# Substitutions in a nanobody directed at a DUF721 domain

This site asks a binder to cover a greasy patch of helix while accommodating the acidic and basic side chains around it. The target is a DUF721 domain-containing protein from Candidatus Cloacimonadota, and the binder is a 126-residue nanobody. All structures and binding outcomes here are computed, not measured.

Target sequence: MTIFRYPAKPMALTQISYYGKRLALRLGGERYRGYICLYQNWKDVVGDLLAQKSYPLRFQDGILYVAVQNNSWQQELLLHKEEIIFKCVRACQQEIRDLLFYIRS

Starting nanobody: DVQLVESGGGLVQAGGSLRLSCAASGFTFSTAVMYWGRQAPGKGREWVSGITPPINYTAYASSVKGRFTISRDNAKNTLYLQMNNLKPEDTALYYCVKETRENGVPGYSSETLDYWGQGTQVTVSS

In silico complex, binder last:
């Protein structure tokens, strides 16, 4: 089981406070399962080439965060953003509000 | 054999509306992932709108969101695209597409096996 890591600056997993100690593991696990499905199906969603140039970082509050090699590949992914979201929902039955990209040089 | 037959295209003035239909056969329609694609003159194919069971999630390209509505009628094995407030840039050959599993973004996967109809022409005059 992959352990979720906080980003360098605090981004709220404020949602831990919503669940209480007894429920936190189950609810955090369900959100983490959504990320795992998206990560495992990323190649099927974007195709072999774009999967070599990008990968899901995390999935939080309906937003999928994606690492991308450079600006050129980011623009290619942005051109297909709505289609990528559609295919993620098809693959994982997971509501996705937005897709955000981080360059990883 | 998978068959997809589009209809409802035509010539319309800007601001007008058209409804496209796609009669489907040769597969279980109610469980199929379907979308509309289009190809403008001298351009590559563009994904327009999709609908996926079982939750019937719908999605739209940014250029058509708020103007186009995808829907399906499982009793008639028919996919629809309602196009409102049409613009000259919507001029294209419109295709009904049955998605196969494991497709990537067009042009980036060598394993794309989607089934495409022959298309219906939509021409929007200014």
């Amino acid at each position: 089981m992959t352990i979720f890591r906080y980003p360098a600056k605090p981004m709220a997993l404020t949602q831990i406070s919503y669940y209480g100690k007894r429920l936190a593991l189950r609810l955090g696990g369900e959100r983490y399962r959504g990320y795992i499905c998206l990560y495992q199906n990323w190649k099927d969603v974007v195709g072999d080439l774009l999967a070599q140039k990008s990968y899901p970082l995390r999935f939080q509050d309906g937003i999928l965060y994606v690492a991308v090699q450079n600006n050129s590949w980011q623009q290619e992914l942005l051109l297909h953003k709505e289609e990528i979201i559609f295919k993620c929902v098809r693959a994982c039955q997971q509501e996705i509000r937005d897709l955000l990209f981080y360059i990883r040089s | 054999d998978v068959q997809l037959v589009e209809s409802g295209g035509g010539l319309v003035q800007a601001g007008g509306s058209l409804r496209l239909s796609c009669a489907a056969s040769g597969f279980t329609f109610s469980t199929a992932v379907m979308y509309w694609g289009r190809q403008a003159p001298g351009k590559g194919r563009e994904w327009v709108s999709g609908i996926t069971p079982p939750i019937n999630y719908t999605a739209y390209a940014s250029s058509v969101k708020g103007r186009f509505t995808i829907s399906r009628d499982n009793a008639k094995n028919t996919l629809y695209l309602q196009m409102n407030n049409l613009k000259p840039e919507d001029t294209a050959l419109y295709y009904c597409v049955k998605e196969t599993r494991e497709n990537g973004v067009p042009g980036y996967s060598s394993e794309t096996l989607d089934y495409w109809g022959q298309g219906t022409q939509v021409t929007v005059s200014s």

Numbering is sequential along each chain, without an antibody scheme. Initially, binder V33, W47, T52, Y57 and A59 surround target F86, while binder K65 and E99 form salt bridges with target E82 and R90, respectively. Each mutant is built on and compared with the current lead, beginning with this design.

## 1. Positions 99 and 101

Two CDR3 residues change: E to D at position 99 and R to Y at position 101. E99 packs and pairs with target R90, while R101 grazes target N41 and R90. Their predicted effect is to boost binding greatly, and the mutant becomes the current lead.

D99 keeps the salt bridge. Y101 packs against target D44, R90 and A91 and hydrogen-bonds to D44, and a shift in pose brings binder P54 against target Q93. Replacing a positive charge beside R90 with a ring plausibly helps, although neither substitution is tested alone.

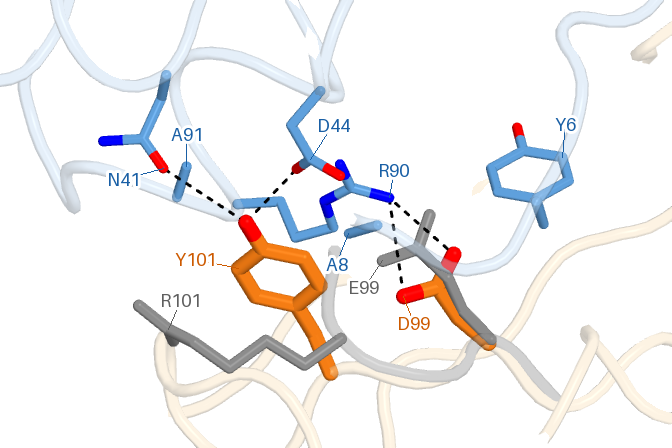
R to Y at 101 and E to D at 99 near target D44, R90 and A91, with old side chains gray (overlaid on the new pose), new ones orange and target residues blue. Dashes in these pictures mark polar contacts in a single prediction; the text follows the consensus of the predictions, so the two can differ.

## 2. Position 54

The substitution is P to G at position 54, where the CDR2 proline rests on target Q93. In this model, it appears to leave the binder worse at binding.

Glycine makes no steady contact. The pose shifts, separating binder T52 from target R90 and breaking the hydrogen bond from binder Y101 to target D44. The loop probably misses both proline's surface and its rigidity.

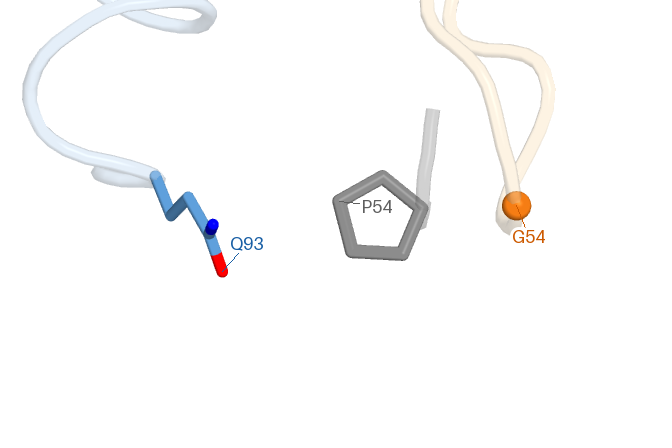
P to G at 54, with target Q93.

## 3. Positions 57 and 108

This mutant combines Y to F at position 57 with Y to K at position 108. Y57 lies on target F86 and V89; Y108 no longer has the steady contacts it made in the starting design. Introducing the pair increases predicted affinity, and both are carried forward.

In an adjusted pose, F57 adds target I85 to its contacts, while K108 has no steady partner. A ring without a hydroxyl may suit this hydrophobic patch better, though an indirect contribution from K108 remains possible.

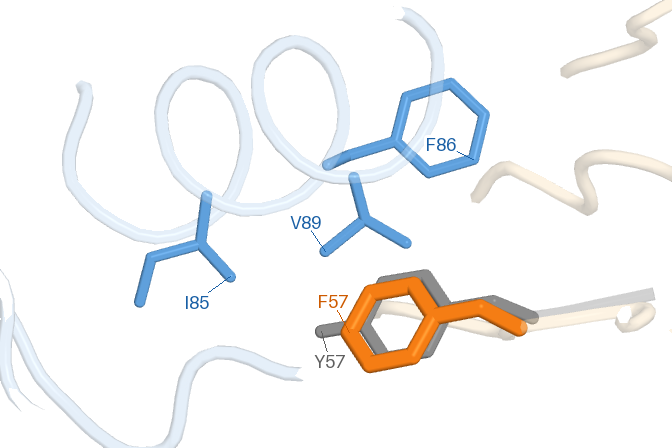
Y to F at 57, with target I85, F86 and V89.

## 4. Positions 57 and 59

The substitutions are F to V at position 57 and A to F at position 59. F57 covers target I85, F86 and V89, and A59 touches F86. Following these changes, the binder is expected to bind far less tightly.

No reliable pose emerges, so no contacts explain the result. Valine may cover too little of the helix, phenylalanine may crowd F86, or both.

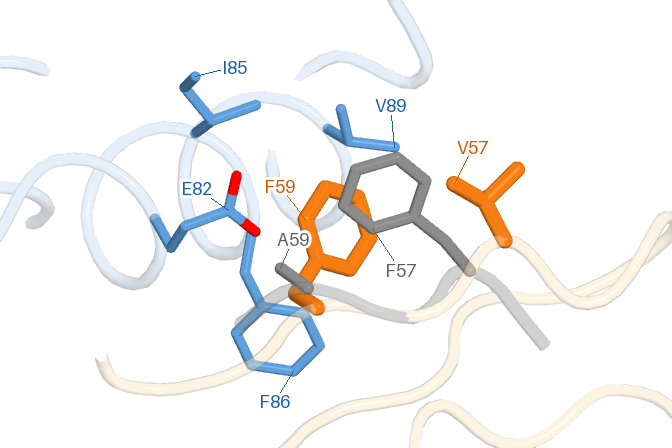
F to V at 57 and A to F at 59, with target E82, I85, F86 and V89.

## 5. Position 54

Here the change is P to S at position 54, replacing the ring that lies against target Q93. The predicted result is a large impairment.

Serine finds no steady partner. As the pose moves, binder P53 loses its backbone hydrogen bond to Q93, and binder F57 leaves target I85. As with glycine, the wider losses suggest that proline organizes the loop.

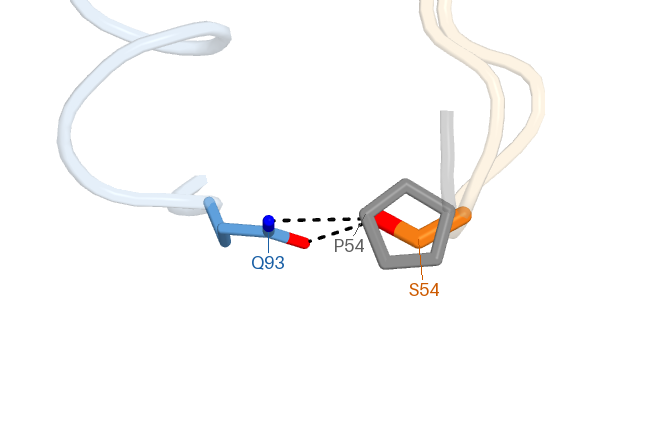
P to S at 54, with target Q93.

## 6. Positions 52 and 101

This mutant carries T to S at position 52 and Y to W at position 101. T52 contacts target F86, V89 and R90. Y101 lies on target R90 and A91, without a steady bond to D44 in this lead. The net predicted effect is to reduce binding.

S52 loses V89, while W101 keeps tyrosine's packing partners. The shifted pose adds a salt bridge between binder E111 and target K87, apparently without compensating. Either the missing threonine methyl or the larger ring could be responsible.

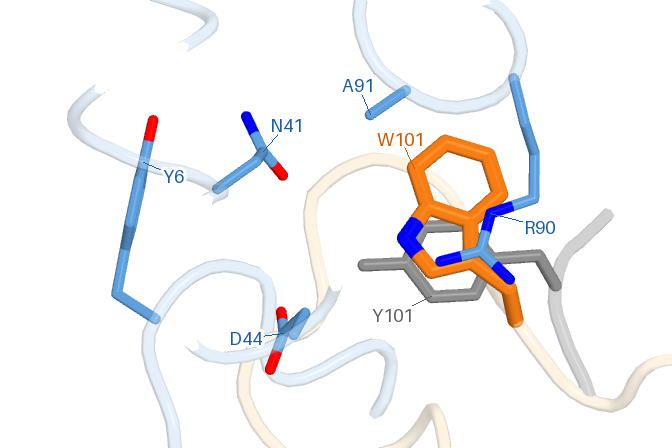
Y to W at 101, with target D44, R90 and A91.

## 7. Positions 101 and 110

The changes are Y to Q at position 101, which packs against target R90 and A91, and S to G at position 110, which has no steady contact. In the model, they leave the binder worse at engaging the target.

Q101 only brushes R90, and G110 remains unengaged, although binder F57 reaches target E95 in the altered pose. A flexible amide probably replaces the flat ring poorly, and glycine may also loosen CDR3.

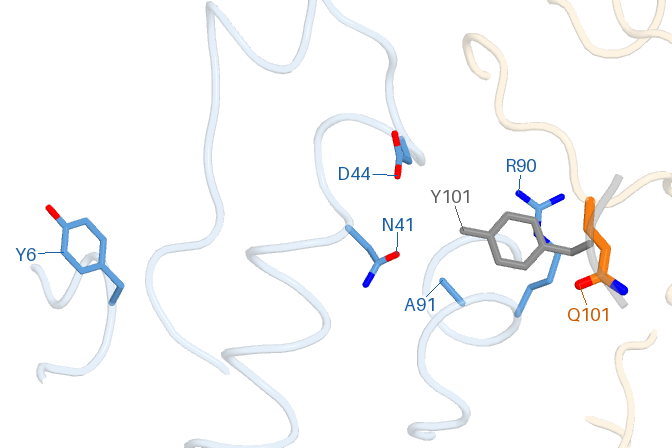
Y to Q at 101, with target D44, R90 and A91.

## 8. Positions 55 and 101

I to T at position 55 accompanies Y to V at position 101. I55 lightly touches target V89 and Q93, while Y101 covers target R90 and A91. Introducing them sharply decreases predicted affinity.

T55 only grazes Q93, and V101 keeps R90 but loses A91. With the change in pose, binder P54 leaves Q93 and binder F57 leaves target I85. Both replacements are smaller, so reduced coverage at either position could explain the loss.

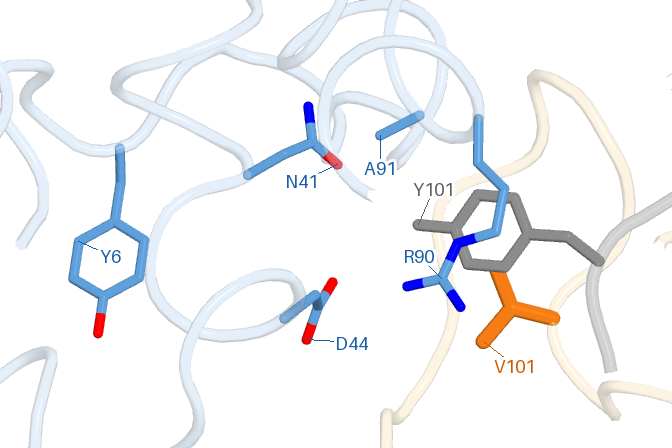
Y to V at 101, with target D44, R90 and A91.

## 9. Position 53

The substitution is P to T at position 53, whose backbone hydrogen-bonds to target Q93. Following it, the binder is expected to bind more tightly, making this mutant the current lead.

T53 keeps that bond, and binder I55 gains its own backbone bond to Q93. The pose shifts, taking binder F57 off target F86 and onto E95. The benefit seems to come from backbone arrangement: removing this proline may let CDR2 settle against Q93.

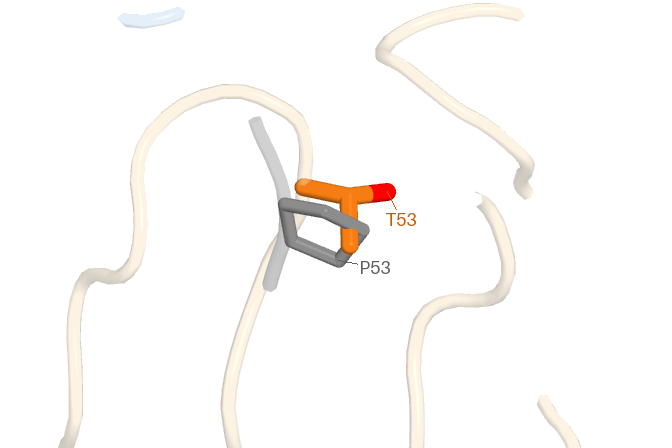
P to T at 53, with the old binder overlaid on the new pose and no target residue close enough to draw.

## 10. Positions 104 and 109

This mutant has G to F at position 104 and S to M at position 109. G104 skims target R90, A91 and Q93, and S109 has no steady partner. The prediction is a severe impairment.

F104 packs against target C37, while M109 stays unengaged. Binder Y101, which hydrogen-bonds to target D44 in the current lead, switches to N41, and binder T52 loses target V89. The added bulk may reshape CDR3 at the expense of established contacts.

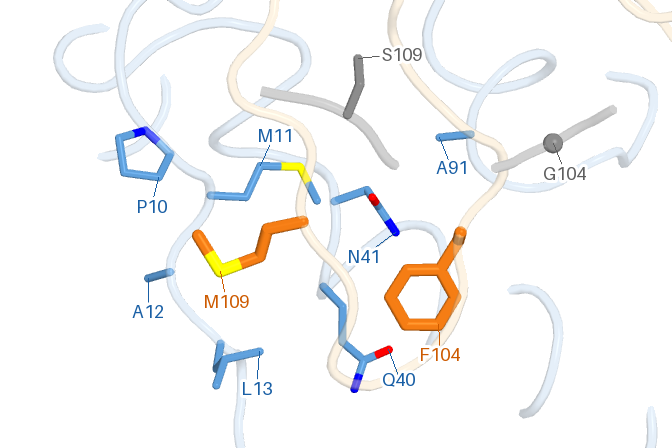
G to F at 104 and S to M at 109, near target Q40, N41 and A91.

## 11. Positions 35 and 101

The substitutions are Y to I at position 35 in CDR1 and Y to D at position 101. Y35 has marginal contact with target F86; Y101 bonds to target D44 and packs against R90 and A91. Their computed effect is to reduce binding greatly.

I35 packs against F86, but D101 merely grazes R90, and the shifted binder loses the contact between its T52 and target V89. Aspartate lacks the ring and may be repelled by D44, though position 35 could share responsibility.

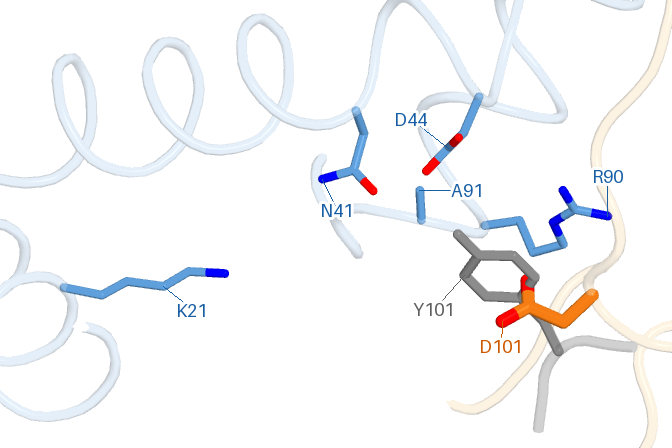
Y to D at 101, with target D44, R90 and A91.

## 12. Position 55

The change is I to V at position 55. I55 packs against target V89 and Q93, and its backbone bonds to Q93. In this model, the binder appears far worse at binding.

V55 keeps Q93 but loses V89. The pose shifts, and binder F57 and Y101 lose their packing on target E95 and hydrogen bond to D44, respectively, although the backbone of binder G107 now bonds to D44. Isoleucine's extra carbon apparently supplies the reach that helps seat the loop.

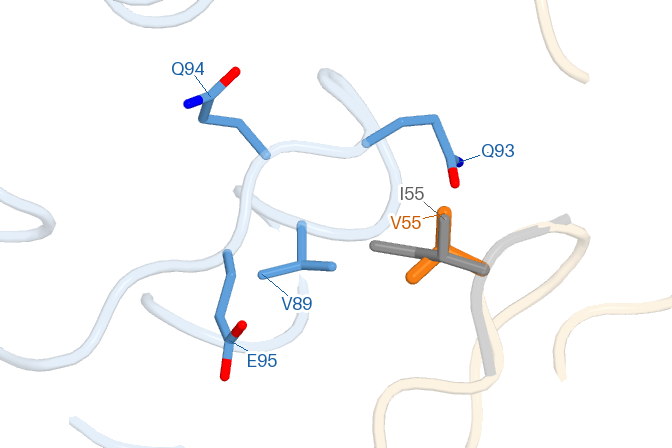
I to V at 55, with target V89, Q93 and E95.

## 13. Positions 54 and 110

P to T at position 54 is paired with S to F at position 110. P54 contacts target Q93, whereas S110 makes no steady contact. Introducing both decreases predicted affinity steeply.

The model cannot place the binder with confidence. Losing proline fits the earlier results at position 54, but the effect of F110 cannot be separated out.

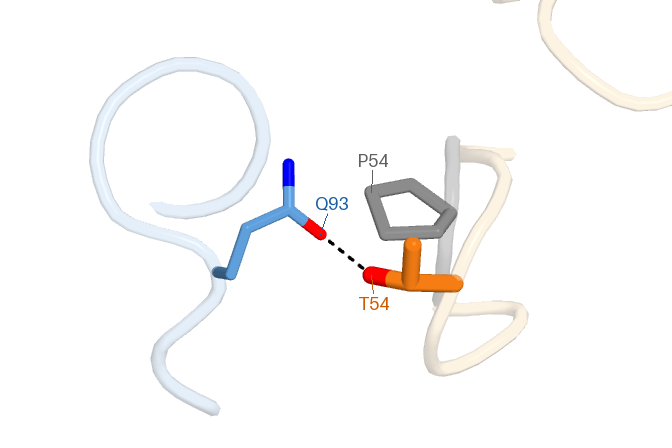
P to T at 54, with target Q93.

## 14. Positions 112 and 113

This mutant makes T to V at position 112 and L to A at position 113, neither of which steadily touches the target. It is expected to bind about as tightly as the current lead, which is retained.

The new residues also lack steady contacts, suggesting that this end of CDR3 contributes little directly.

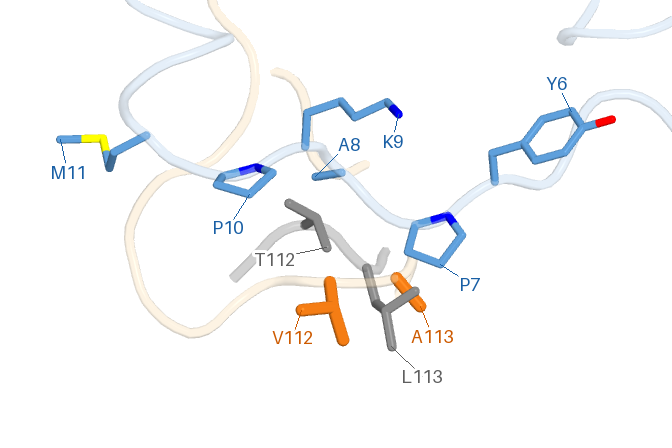
T to V at 112 and L to A at 113, with target Y6 through M11.

## 15. Position 54

The substitution is P to Y at position 54, the residue lying against target Q93. The model indicates a probable impairment.

Tyrosine still packs against Q93, but binder T53 and I55 lose their backbone bonds to it, and binder T52 leaves target V89. Binder N103 gains a backbone bond to Q93 and binder F57 regains target F86, evidently without making up the difference. Packing alone seems unable to replace proline's control of loop shape.

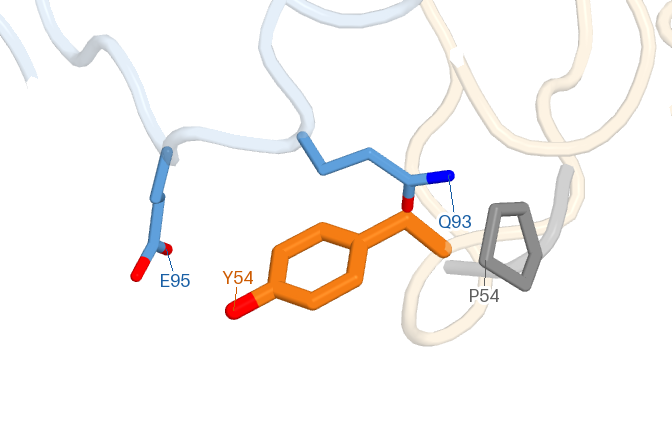
P to Y at 54, with target Q93 and E95.

## 16. Positions 59 and 99

The changes are A to F at position 59, which touches target F86, and D to W at position 99, which pairs with target R90. Their predicted effect is to reduce binding drastically.

No dependable pose is found. Tryptophan cannot form the salt bridge, and phenylalanine may again crowd F86, but neither explanation is isolated.

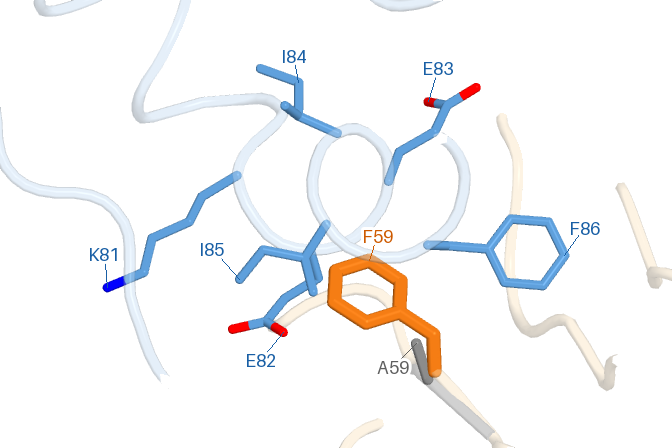
A to F at 59, with target E82, E83, I85 and F86.

## The best design and what the target favors

The best design is mutant 9, which carries T53, F57, D99, Y101 and K108. Its interface is modelled with confidence, and it is predicted to bind far better than the starting nanobody.

Final sequence: DVQLVESGGGLVQAGGSLRLSCAASGFTFSTAVMYWGRQAPGKGREWVSGITTPINFTAYASSVKGRFTISRDNAKNTLYLQMNNLKPEDTALYYCVKDTYENGVPGKSSETLDYWGQGTQVTVSS

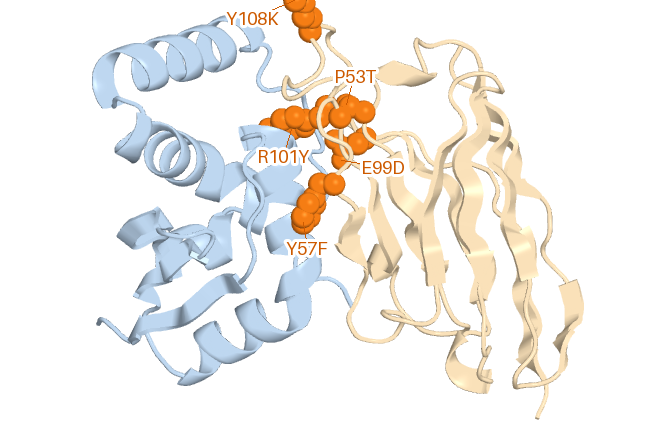
The final complex, with the target pale blue, the binder pale orange and side chains that differ from the start as orange spheres.

The predictions favor hydrophobic coverage of target I85, F86 and V89, provided by phenylalanine at binder position 57, isoleucine at 55, threonine at 52 and a small alanine at 59. Binder V33 and W47 complete the cover around F86, and binder K65 pairs with target E82, though these three are never varied. At target Q93, the preference is for a CDR2 shaped to make backbone hydrogen bonds, with threonine at 53 and proline at 54. Around target R90, it is for an acid at binder position 99 and tyrosine at 101, whose ring covers R90 and A91 while its hydroxyl can reach D44.

The clearest changes to avoid, on these predictions, are replacing binder P54 and shortening I55. Replacing Y101, removing the acid at 99 and adding bulk at 59 or 104 also look unfavorable, although that evidence comes only from paired substitutions.